# Reading a Binder Surface, One Swap at a Time

Look first at the surface to be covered: an exposed face of strands bordered by a helix and a few loops. Greasy side chains sit beside charged ones, so a binder needs both oily and charged groups, each in its place. The protein is an N-acetyltransferase from Hoyosellaceae, a member of a family that moves acetyl groups onto amines. Everything said here about structure or binding is computed; nothing has been measured.

Target sequence: MAFTLRDNDMLERYELIDGGSNEVAGSVEYSILQGRISLTHTEIGKAYAGQGLASQLLEQVLDEARERELAVLPFCPFAQRYIQKHPSYADLVPAQLHGKFGLQAKET

On the target's strands, E12, E29 and E43 bring negative charge, R13 and R36 positive charge, and L33 and L73 grease. F75 sits in a loop, and Q96, L97, K100 and F101 line a helix.

The binder is a 71-residue minibinder. In the modelled complex, its helix 1 lies along F75 and the target's helix, while helix 2 reaches L33, Q34 and E12.

Starting design: QSKIEKITIDFMVKLHDLMVEYISELEALRNGSTDRNSPEYKKLRREFKKKAKVMVKEYEKAVKKAAKENQ

Predicted structure:
């Protein structure tokens, strides 16, 4: 495995680390308040683009939030799209805010 | 019950609006090529956390009051 997840609480971001170079391949910036983690920005380094790493990073961050028993507020557009495509994660998002994040159970 | 649920929904809407504003300000600093360790980023995060703590304390107080009314 070439990539591992690191929680950098000083910079308030999860980082996907290239095990070969020890470089940060991508990150998800966050803020935690009252048992809720807000995902504010997702970024993948240019050298790492096109490898599905943003999806890998989001999956691991959402799994981590579930393990930590944090509700998720997916403000960044990539996180919203990821959860729309993987609705098993929608239960992490407060139901009352699903409309604000484009997470409606049914579309007309 | 219903009162506490209303208080929580109101809090989540206010938190959502605060986060939208904060994210917009973070994006402005990124577009200006400001270093993420800069005093501007640190000040912005500090000011956001101050506002957020006030909002959380007001929420906690409102929930406590509503819970006492149910006793």
């Amino acid at each position: 495995m070439a990539f591992t997840l690191r929680d950098n609480d000083m910079l308030e971001r999860y980082e996907l680390i290239d095990g070969g170079s020890n470089e940060v391949a991508g990150s998800v910036e966050y803020s935690i308040l009252q048992g809720r983690i807000s995902l504010t920005h997702t970024e993948i380094g240019k050298a790492y683009a096109g490898q599905g790493l943003a999806s890998q990073l989001l999956e691991q961050v959402l799994d981590e939030a579930r393990e930590r028993e944090l509700a998720v507020l997916p403000f960044c557009p990539f996180a919203q799209r990821y959860i729309q495509k993987h609705p098993s994660y929608a239960d992490l998002v407060p139901a009352q805010l699903h409309g604000k994040f484009g997470l409606q159970a049914k579309e007309t | 019950q219903s009162k506490i649920e209303k208080i929580t929904i109101d809090f989540m809407v206010k938190l959502h609006d605060l986060m939208v504003e904060y994210i917009s300000e973070l994006e402005a600093l990124r577009n200006g090529s400001t270093d993420r360790n800069s005093p501007e980023y640190k000040k912005l995060r500090r000011e956001f956390k101050k506002k957020a703590k006030v909002m959380v304390k007001e929420y906690e107080k409102a929930v406590k009051k509503a819970a006492k009314e149910n006793q």

Each design below alters the current lead, and replaces it only if it ranks better.

## I4S, M19V, R36K, L44V

Verdict on these four swaps together?

Result: Neutral, by prediction. The current lead stays.

Binder residues 4 and 44 have no steady target contact before or after. In helix 1, M19 touches the target's S38 and F75; V19 keeps only F75. In the loop, K36 keeps the salt bridges of R36 to the target's E29 and E43. The unchanged R30 loses its own bridge to E29. Probably the retained charge and the greasy residue at 19 preserve enough, though a group cannot show what each swap does.

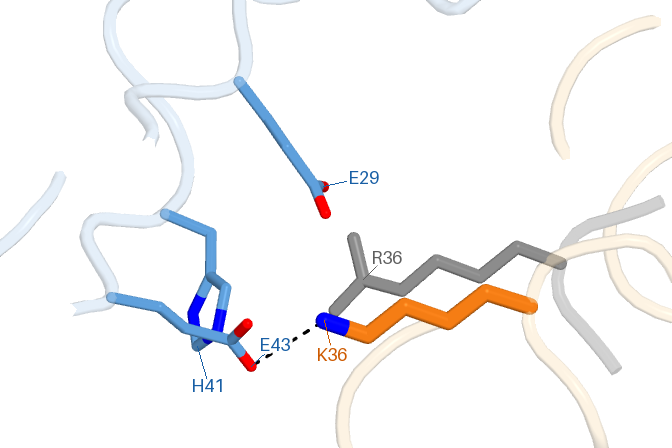
Close-up of R36K with the target's E29, H41 and E43: old side chain gray, new one orange, target residues blue. In every panel, a dashed line is a polar contact in that particular model; the text follows the consensus of the predictions, so the two can differ.

## R36K

Evaluate R36K alone: better binder, worse binder, or equivalent?

Result: Equivalent, as predicted. The lead is unchanged.

This loop residue sits among mixed charges. Both arginine and lysine bridge the target's E29 and E43, and both lie near its R13, a like charge. The likely reason for the tie is simple: the positive charge survives the swap.

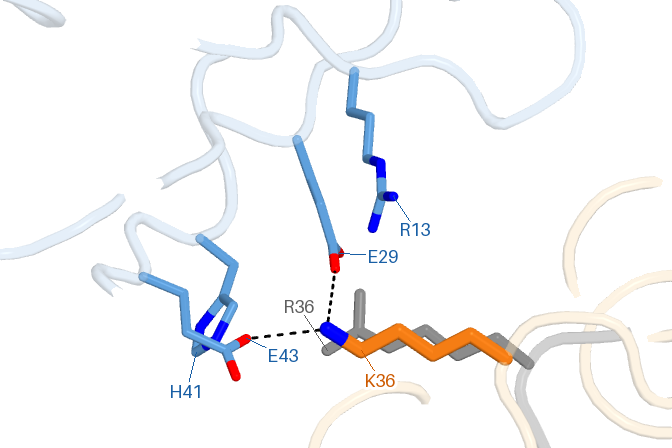
Close-up of R36K with the target's R13, E29, H41 and E43.

## I9V, M19S, R30K, R45N

Say what this foursome does to the interaction with the target.

Result: It is predicted to loosen the interaction, and by a large margin. The lead stays.

In the lead, I9 touches the target's Q96, M19 covers S38 and F75, R30 bridges E29 and meets H41, and R45 only grazes E12. With the swaps, the model cannot place the binder with confidence, so there are no new contacts to read. Serine at 19 is small and polar, a plausible weakness beside F75, but the four swaps share the blame.

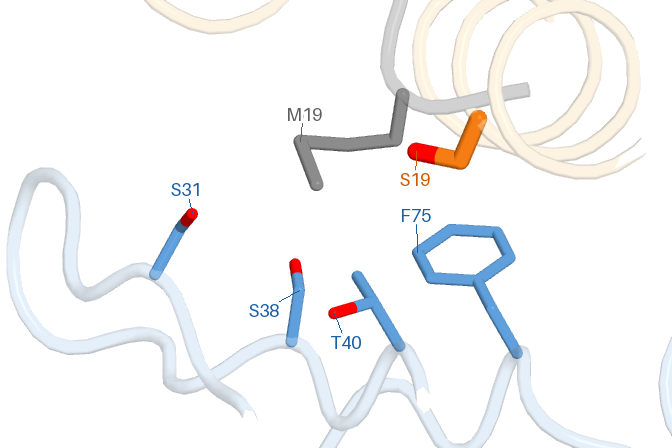
Close-up of M19S with the target's S31, S38, T40 and F75.

## H16F

Could you give a verdict on H16F: a help, a hindrance, or neither for binding the target?

Result: A help, the model predicts. This design becomes the current lead.

Position 16 is in helix 1, facing the target's F75, K100 and F101. Histidine touches all three, and so does phenylalanine. What changes is the character of the contact: a less polar aromatic ring probably suits two phenylalanine neighbours better.

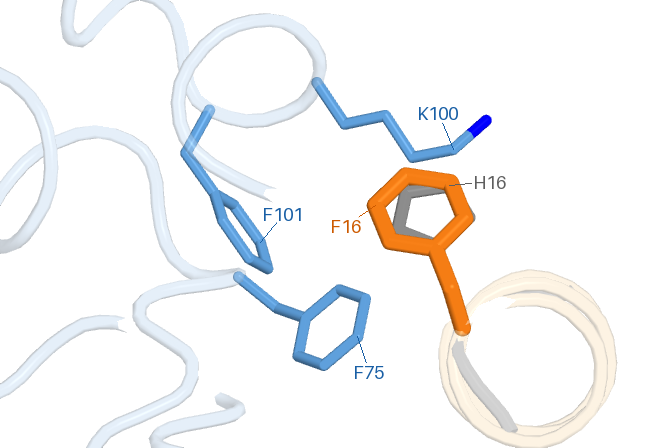
Close-up of H16F with the target's F75, K100 and F101.

## R30Q

Is R30Q deleterious to binding of the target?

Result: No, it is predicted to be neutral. The H16F design remains the lead.

R30, in helix 1, bridges the target's E29 and rests on H41. Glutamine has no charge and keeps no steady contact. Meanwhile the binder's R45 gains a salt bridge with the target's E12. The tie suggests that the R30 bridge contributes little to the predicted ranking.

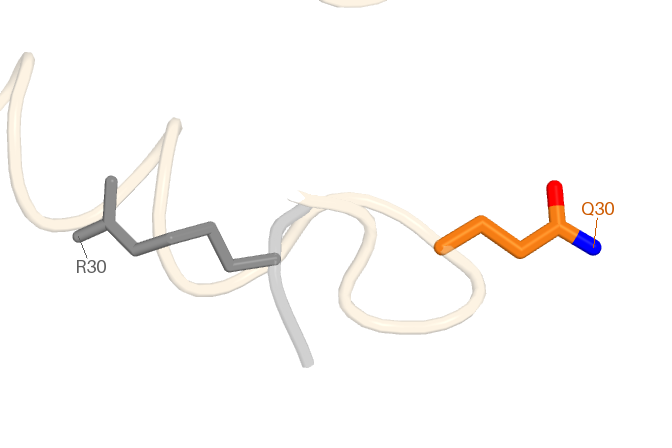
Close-up of R30Q, with the old binder laid onto the new pose and no target residue close enough to be drawn.

## L15A, V20W, F48M, Y59K

Verdict on this set?

Result: Detrimental, by prediction, and severely so. The lead holds its place.

In helix 1, L15 covers the target's L73, while A15 only brushes L33. W20 still meets F75, as V20 does. In helix 2, residue 48 has just a faint contact with S31 either way, and K59 trades the tyrosine's contact with Q34 for a hydrogen bond to it. The binder's I9 also loses Q96, and its F11 loses the target's R36. Alanine may be too small to cover L73, but nothing here separates the four swaps.

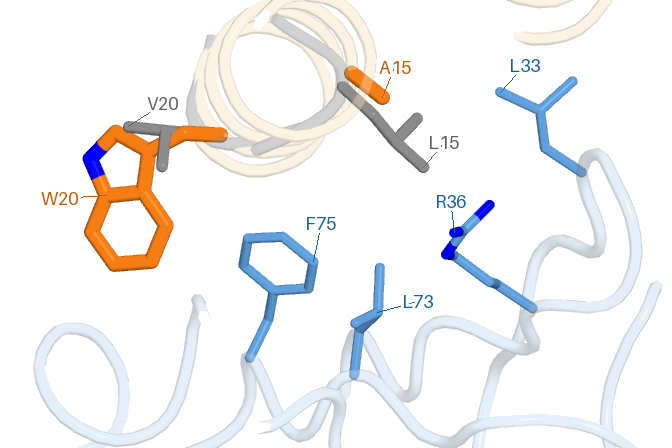
Close-up of L15A and V20W with the target's L33, R36, L73 and F75.

## Y59F

Evaluate Y59F: better binder, worse binder, or equivalent?

Result: Equivalent in the prediction. The lead is kept.

This helix 2 residue lies against the target's Q34 in both versions. The swap removes a hydroxyl and keeps the ring, so the ring probably supplies most of what matters here.

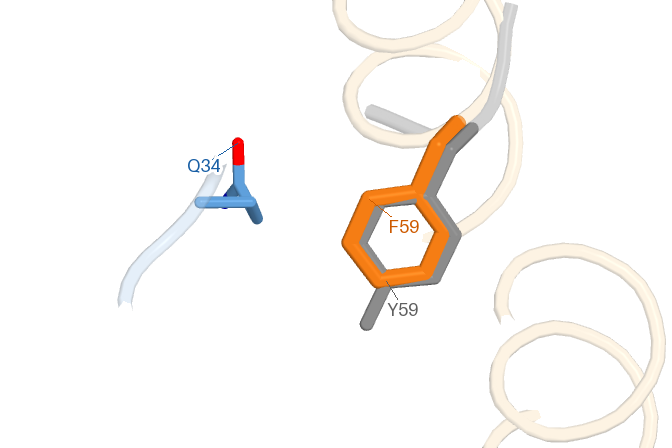
Close-up of Y59F with the target's Q34.

## T8I, M12D, V56A, Y59F

Say what these four swaps do to the interaction with the target.

Result: They are predicted to tighten it. This design is the new lead.

The most visible change is in helix 1. M12 touches the target's R36, P94, Q96 and L97; D12 keeps the last three, adds a hydrogen bond to Q96, and forms a salt bridge with R36. I8 grazes R36 and Q96, where T8 grazes R36 alone. In helix 2, residue 56 shifts from L33 to Q34, and F59 stays on Q34. The binder's F11 gains L33, its L15 gains R36, and its R45 bridges E12. Opposite charges at D12 and the target's R36 offer a likely reason, but the gain belongs to the group.

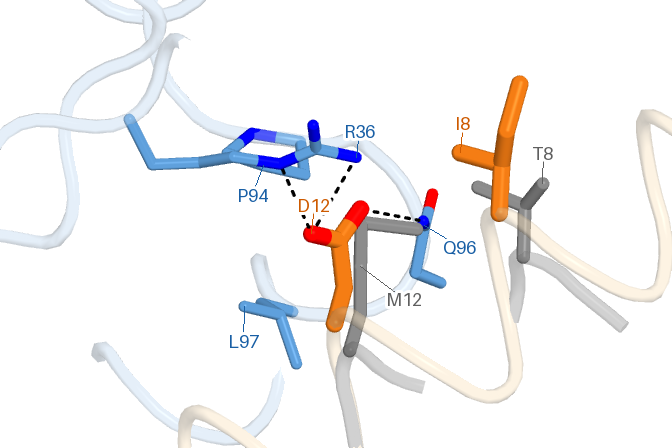
Close-up of M12D and T8I with the target's R36, P94, Q96 and L97.

## I23V

Is I23V a help, a hindrance, or neither for binding the target?

Result: Neither, really, according to the prediction. The lead does not change.

I23 sits in helix 1 against the target's T40 and F75, and valine touches the same pair. The two side chains differ little in size and are both greasy, which probably explains the tie.

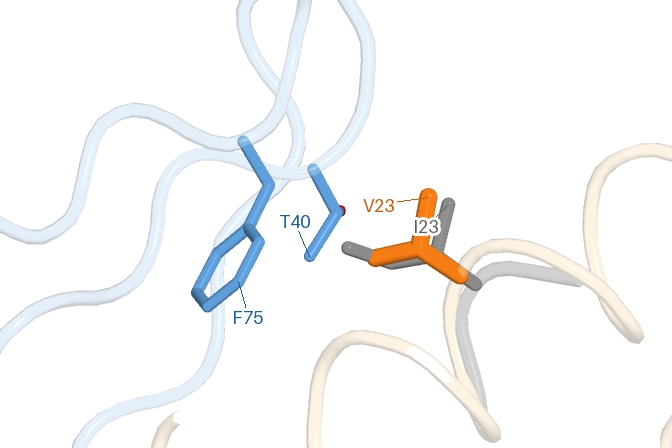
Close-up of I23V with the target's T40 and F75.

## R30L

Is R30L deleterious to binding of the target?

Result: No, it is predicted to be neutral. The lead carries on.

Leucine cannot make the salt bridge to the target's E29, and it loses H41 as well. As with glutamine at this position, the ranking hardly moves. The inference grows firmer: this bridge is dispensable in the model.

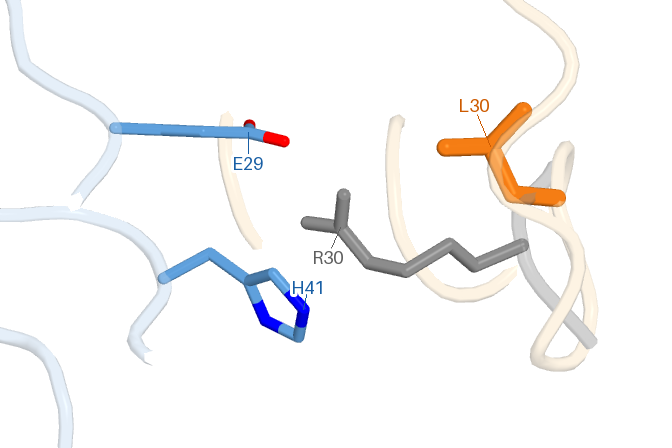
Close-up of R30L with the target's E29 and H41.

## F48L

Verdict on F48L?

Result: Detrimental, as modelled. The lead is retained.

In helix 2, F48 rests on the target's S31, whereas L48 turns up against L33. Around it, the binder's F11 loses L33 and its L15 gains it. Leucine is smaller and has no aromatic ring, so it probably fills this part of the interface less well, even with a greasy neighbour.

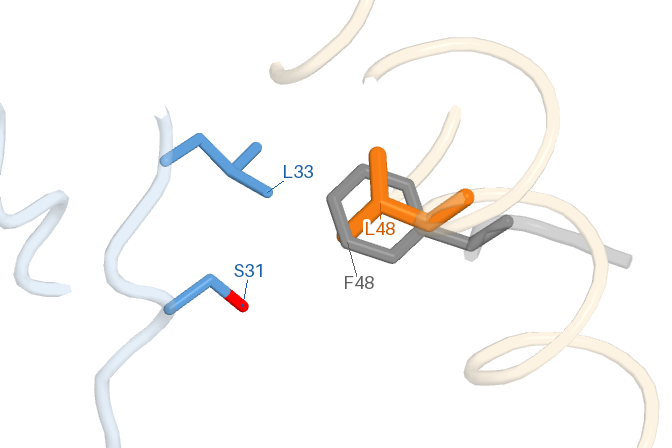
Close-up of F48L with the target's S31 and L33.

## R36K, on the newer lead

Evaluate R36K here: better binder, worse binder, or equivalent?

Result: Equivalent, by prediction. The lead stays put.

This time K36 keeps the salt bridge to the target's E29 but not the one to E43, and it no longer sits close to R13. One attraction and one repulsion both drop out, which may roughly cancel.

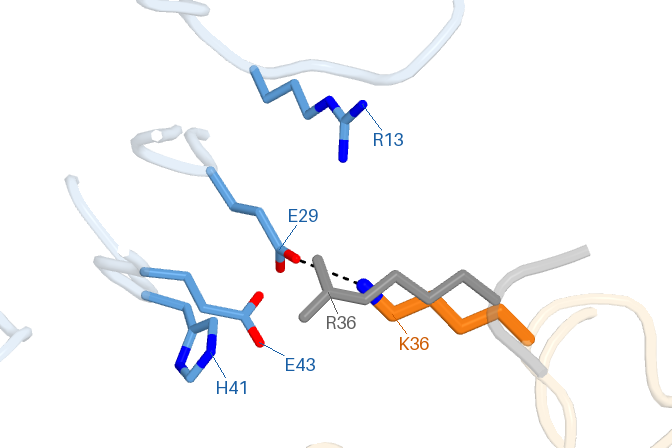
Close-up of R36K on the newer lead with the target's R13, E29, H41 and E43.

## E27N

Say what E27N does to the interaction with the target.

Result: Nothing notable; the interaction is predicted to hold. So does the lead.

E27, in helix 1, just grazes the target's H41, and N27 has no steady contact. There is little to lose at this spot, which is probably why losing the charge costs nothing visible.

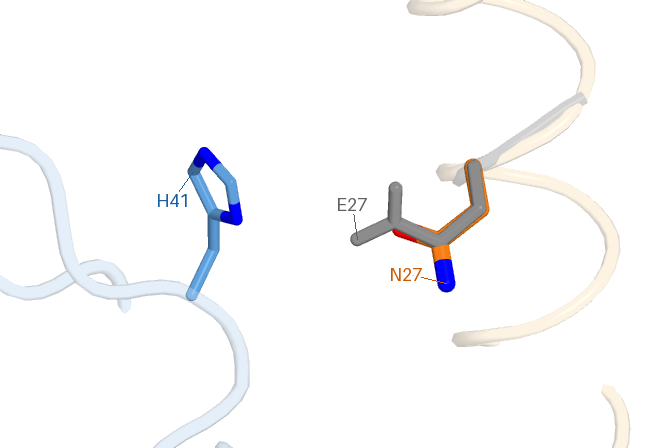
Close-up of E27N with the target's H41.

## Y41M

Your verdict on Y41M: a help, a hindrance, or neither?

Result: Neither, the model predicts. The lead remains.

Residue 41 of the binder, in helix 2, has no steady target contact with either side chain. Elsewhere, R45 loses its bridge to the target's E12 while A56 gains L33. With no direct contact at 41, a tie is unsurprising.

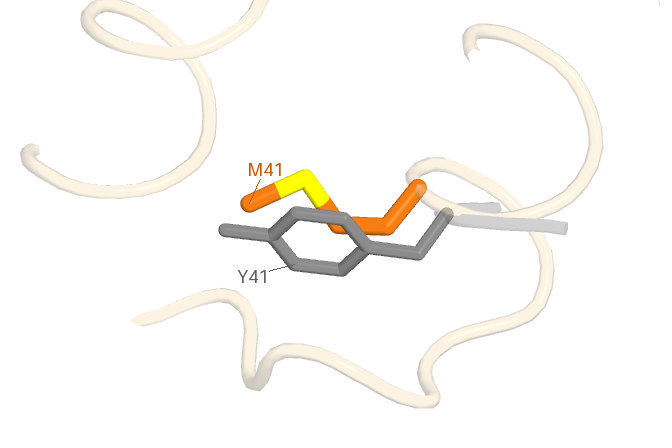
Close-up of Y41M, with no target residue close enough to be drawn.

## M19R

Is M19R deleterious to binding of the target?

Result: Yes, deleterious, and the predicted drop is large. The lead stays.

M19 lies in helix 1 against the target's S38 and F75. R19 gives up S38, touches T40 and F75, and gains a hydrogen bond to S31. Yet its neighbours suffer: V20 loses F75, I23 loses T40, and L15 loses the target's R36. A long, charged side chain probably fits poorly where a greasy one was resting, and one new hydrogen bond does not make up for it.

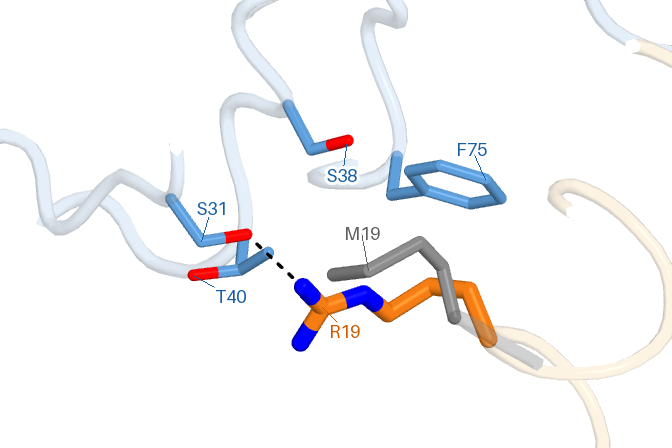
Close-up of M19R with the target's S31, S38, T40 and F75.

## F11L, D12N, R45Q, A56V

Verdict on this quartet?

Result: Detrimental, by prediction. The lead survives.

In helix 1, L11 keeps the target's Q34 and R36 but loses L33. N12 still hydrogen-bonds to R36, but the salt bridge is gone, along with the contact to L97. In helix 2, Q45 only skims E12, which R45 bridges, and V56 moves from Q34 to L33. The binder's E60 also loses its hydrogen bond to Q34. Two lost charge pairs are a reasonable suspicion, not a proven cause, since four swaps arrive together.

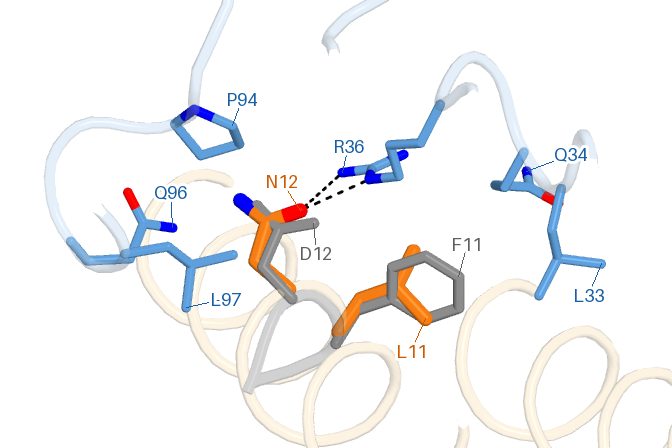
Close-up of D12N and F11L with the target's L33, Q34, R36, P94, Q96 and L97.

## I9V

Evaluate I9V alone: better binder, worse binder, or equivalent?

Result: Equivalent, as predicted. The lead is not replaced.

Isoleucine and valine both rest on the target's Q96 from helix 1. They are similar in size and greasiness, which probably accounts for the tie.

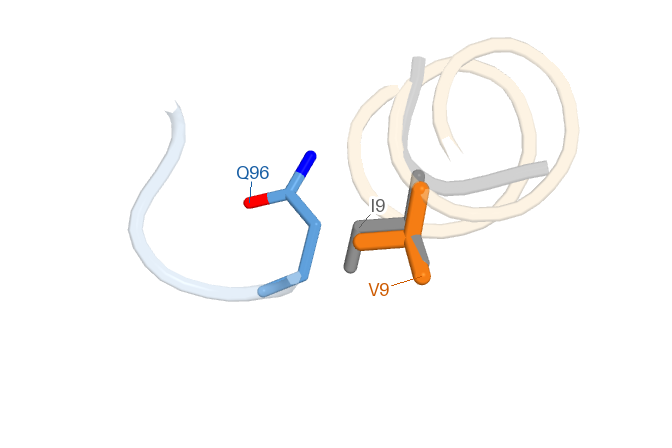
Close-up of I9V with the target's Q96.

## The best design

The overall best is the design carrying H16F, T8I, M12D, V56A and Y59F. It is predicted to bind better than the starting design, and its modelled interface is confident.

Final design: QSKIEKIIIDFDVKLFDLMVEYISELEALRNGSTDRNSPEYKKLRREFKKKAKVMAKEFEKAVKKAAKENQ

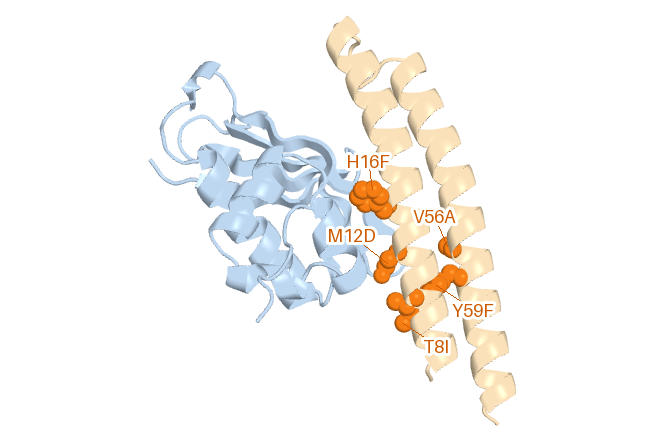
The whole final complex, target pale blue and binder pale orange, with the side chains that differ from the start as orange spheres.

## What this target wants from a binder

Near the target's F75 and F101, the predictions favor a greasy surface on helix 1. Phenylalanine at 16 is the clearest lesson, because it helps on its own. Position 19 favors methionine: arginine alone is strongly unfavorable, serine appears in a failed group, and valine is tolerated in a neutral one. At 23, isoleucine and valine serve equally.

On helix 2, the predictions favor phenylalanine at 48 over leucine, and an aromatic ring at 59, with or without its hydroxyl. Lysine at 59 and methionine at 48 appear only in a failed group.

Facing the target's R36, an acid at 12 looks attractive. Aspartate arrives in a group that improves, and asparagine in a group that declines, so the support is suggestive rather than isolated. The same caution covers alanine at 56, leucine at 15, phenylalanine at 11 and arginine at 45.

Among the target's acids, a positive charge at 36 is enough, whether arginine or lysine; no uncharged residue is tried there. Not every salt bridge pays, however: R30 can become glutamine or leucine at little predicted cost.

What to avoid, then? The predictions warn against putting charge at 19 or trimming the ring at 48. They also leave room to vary positions with little or no target contact, such as 27 and 41.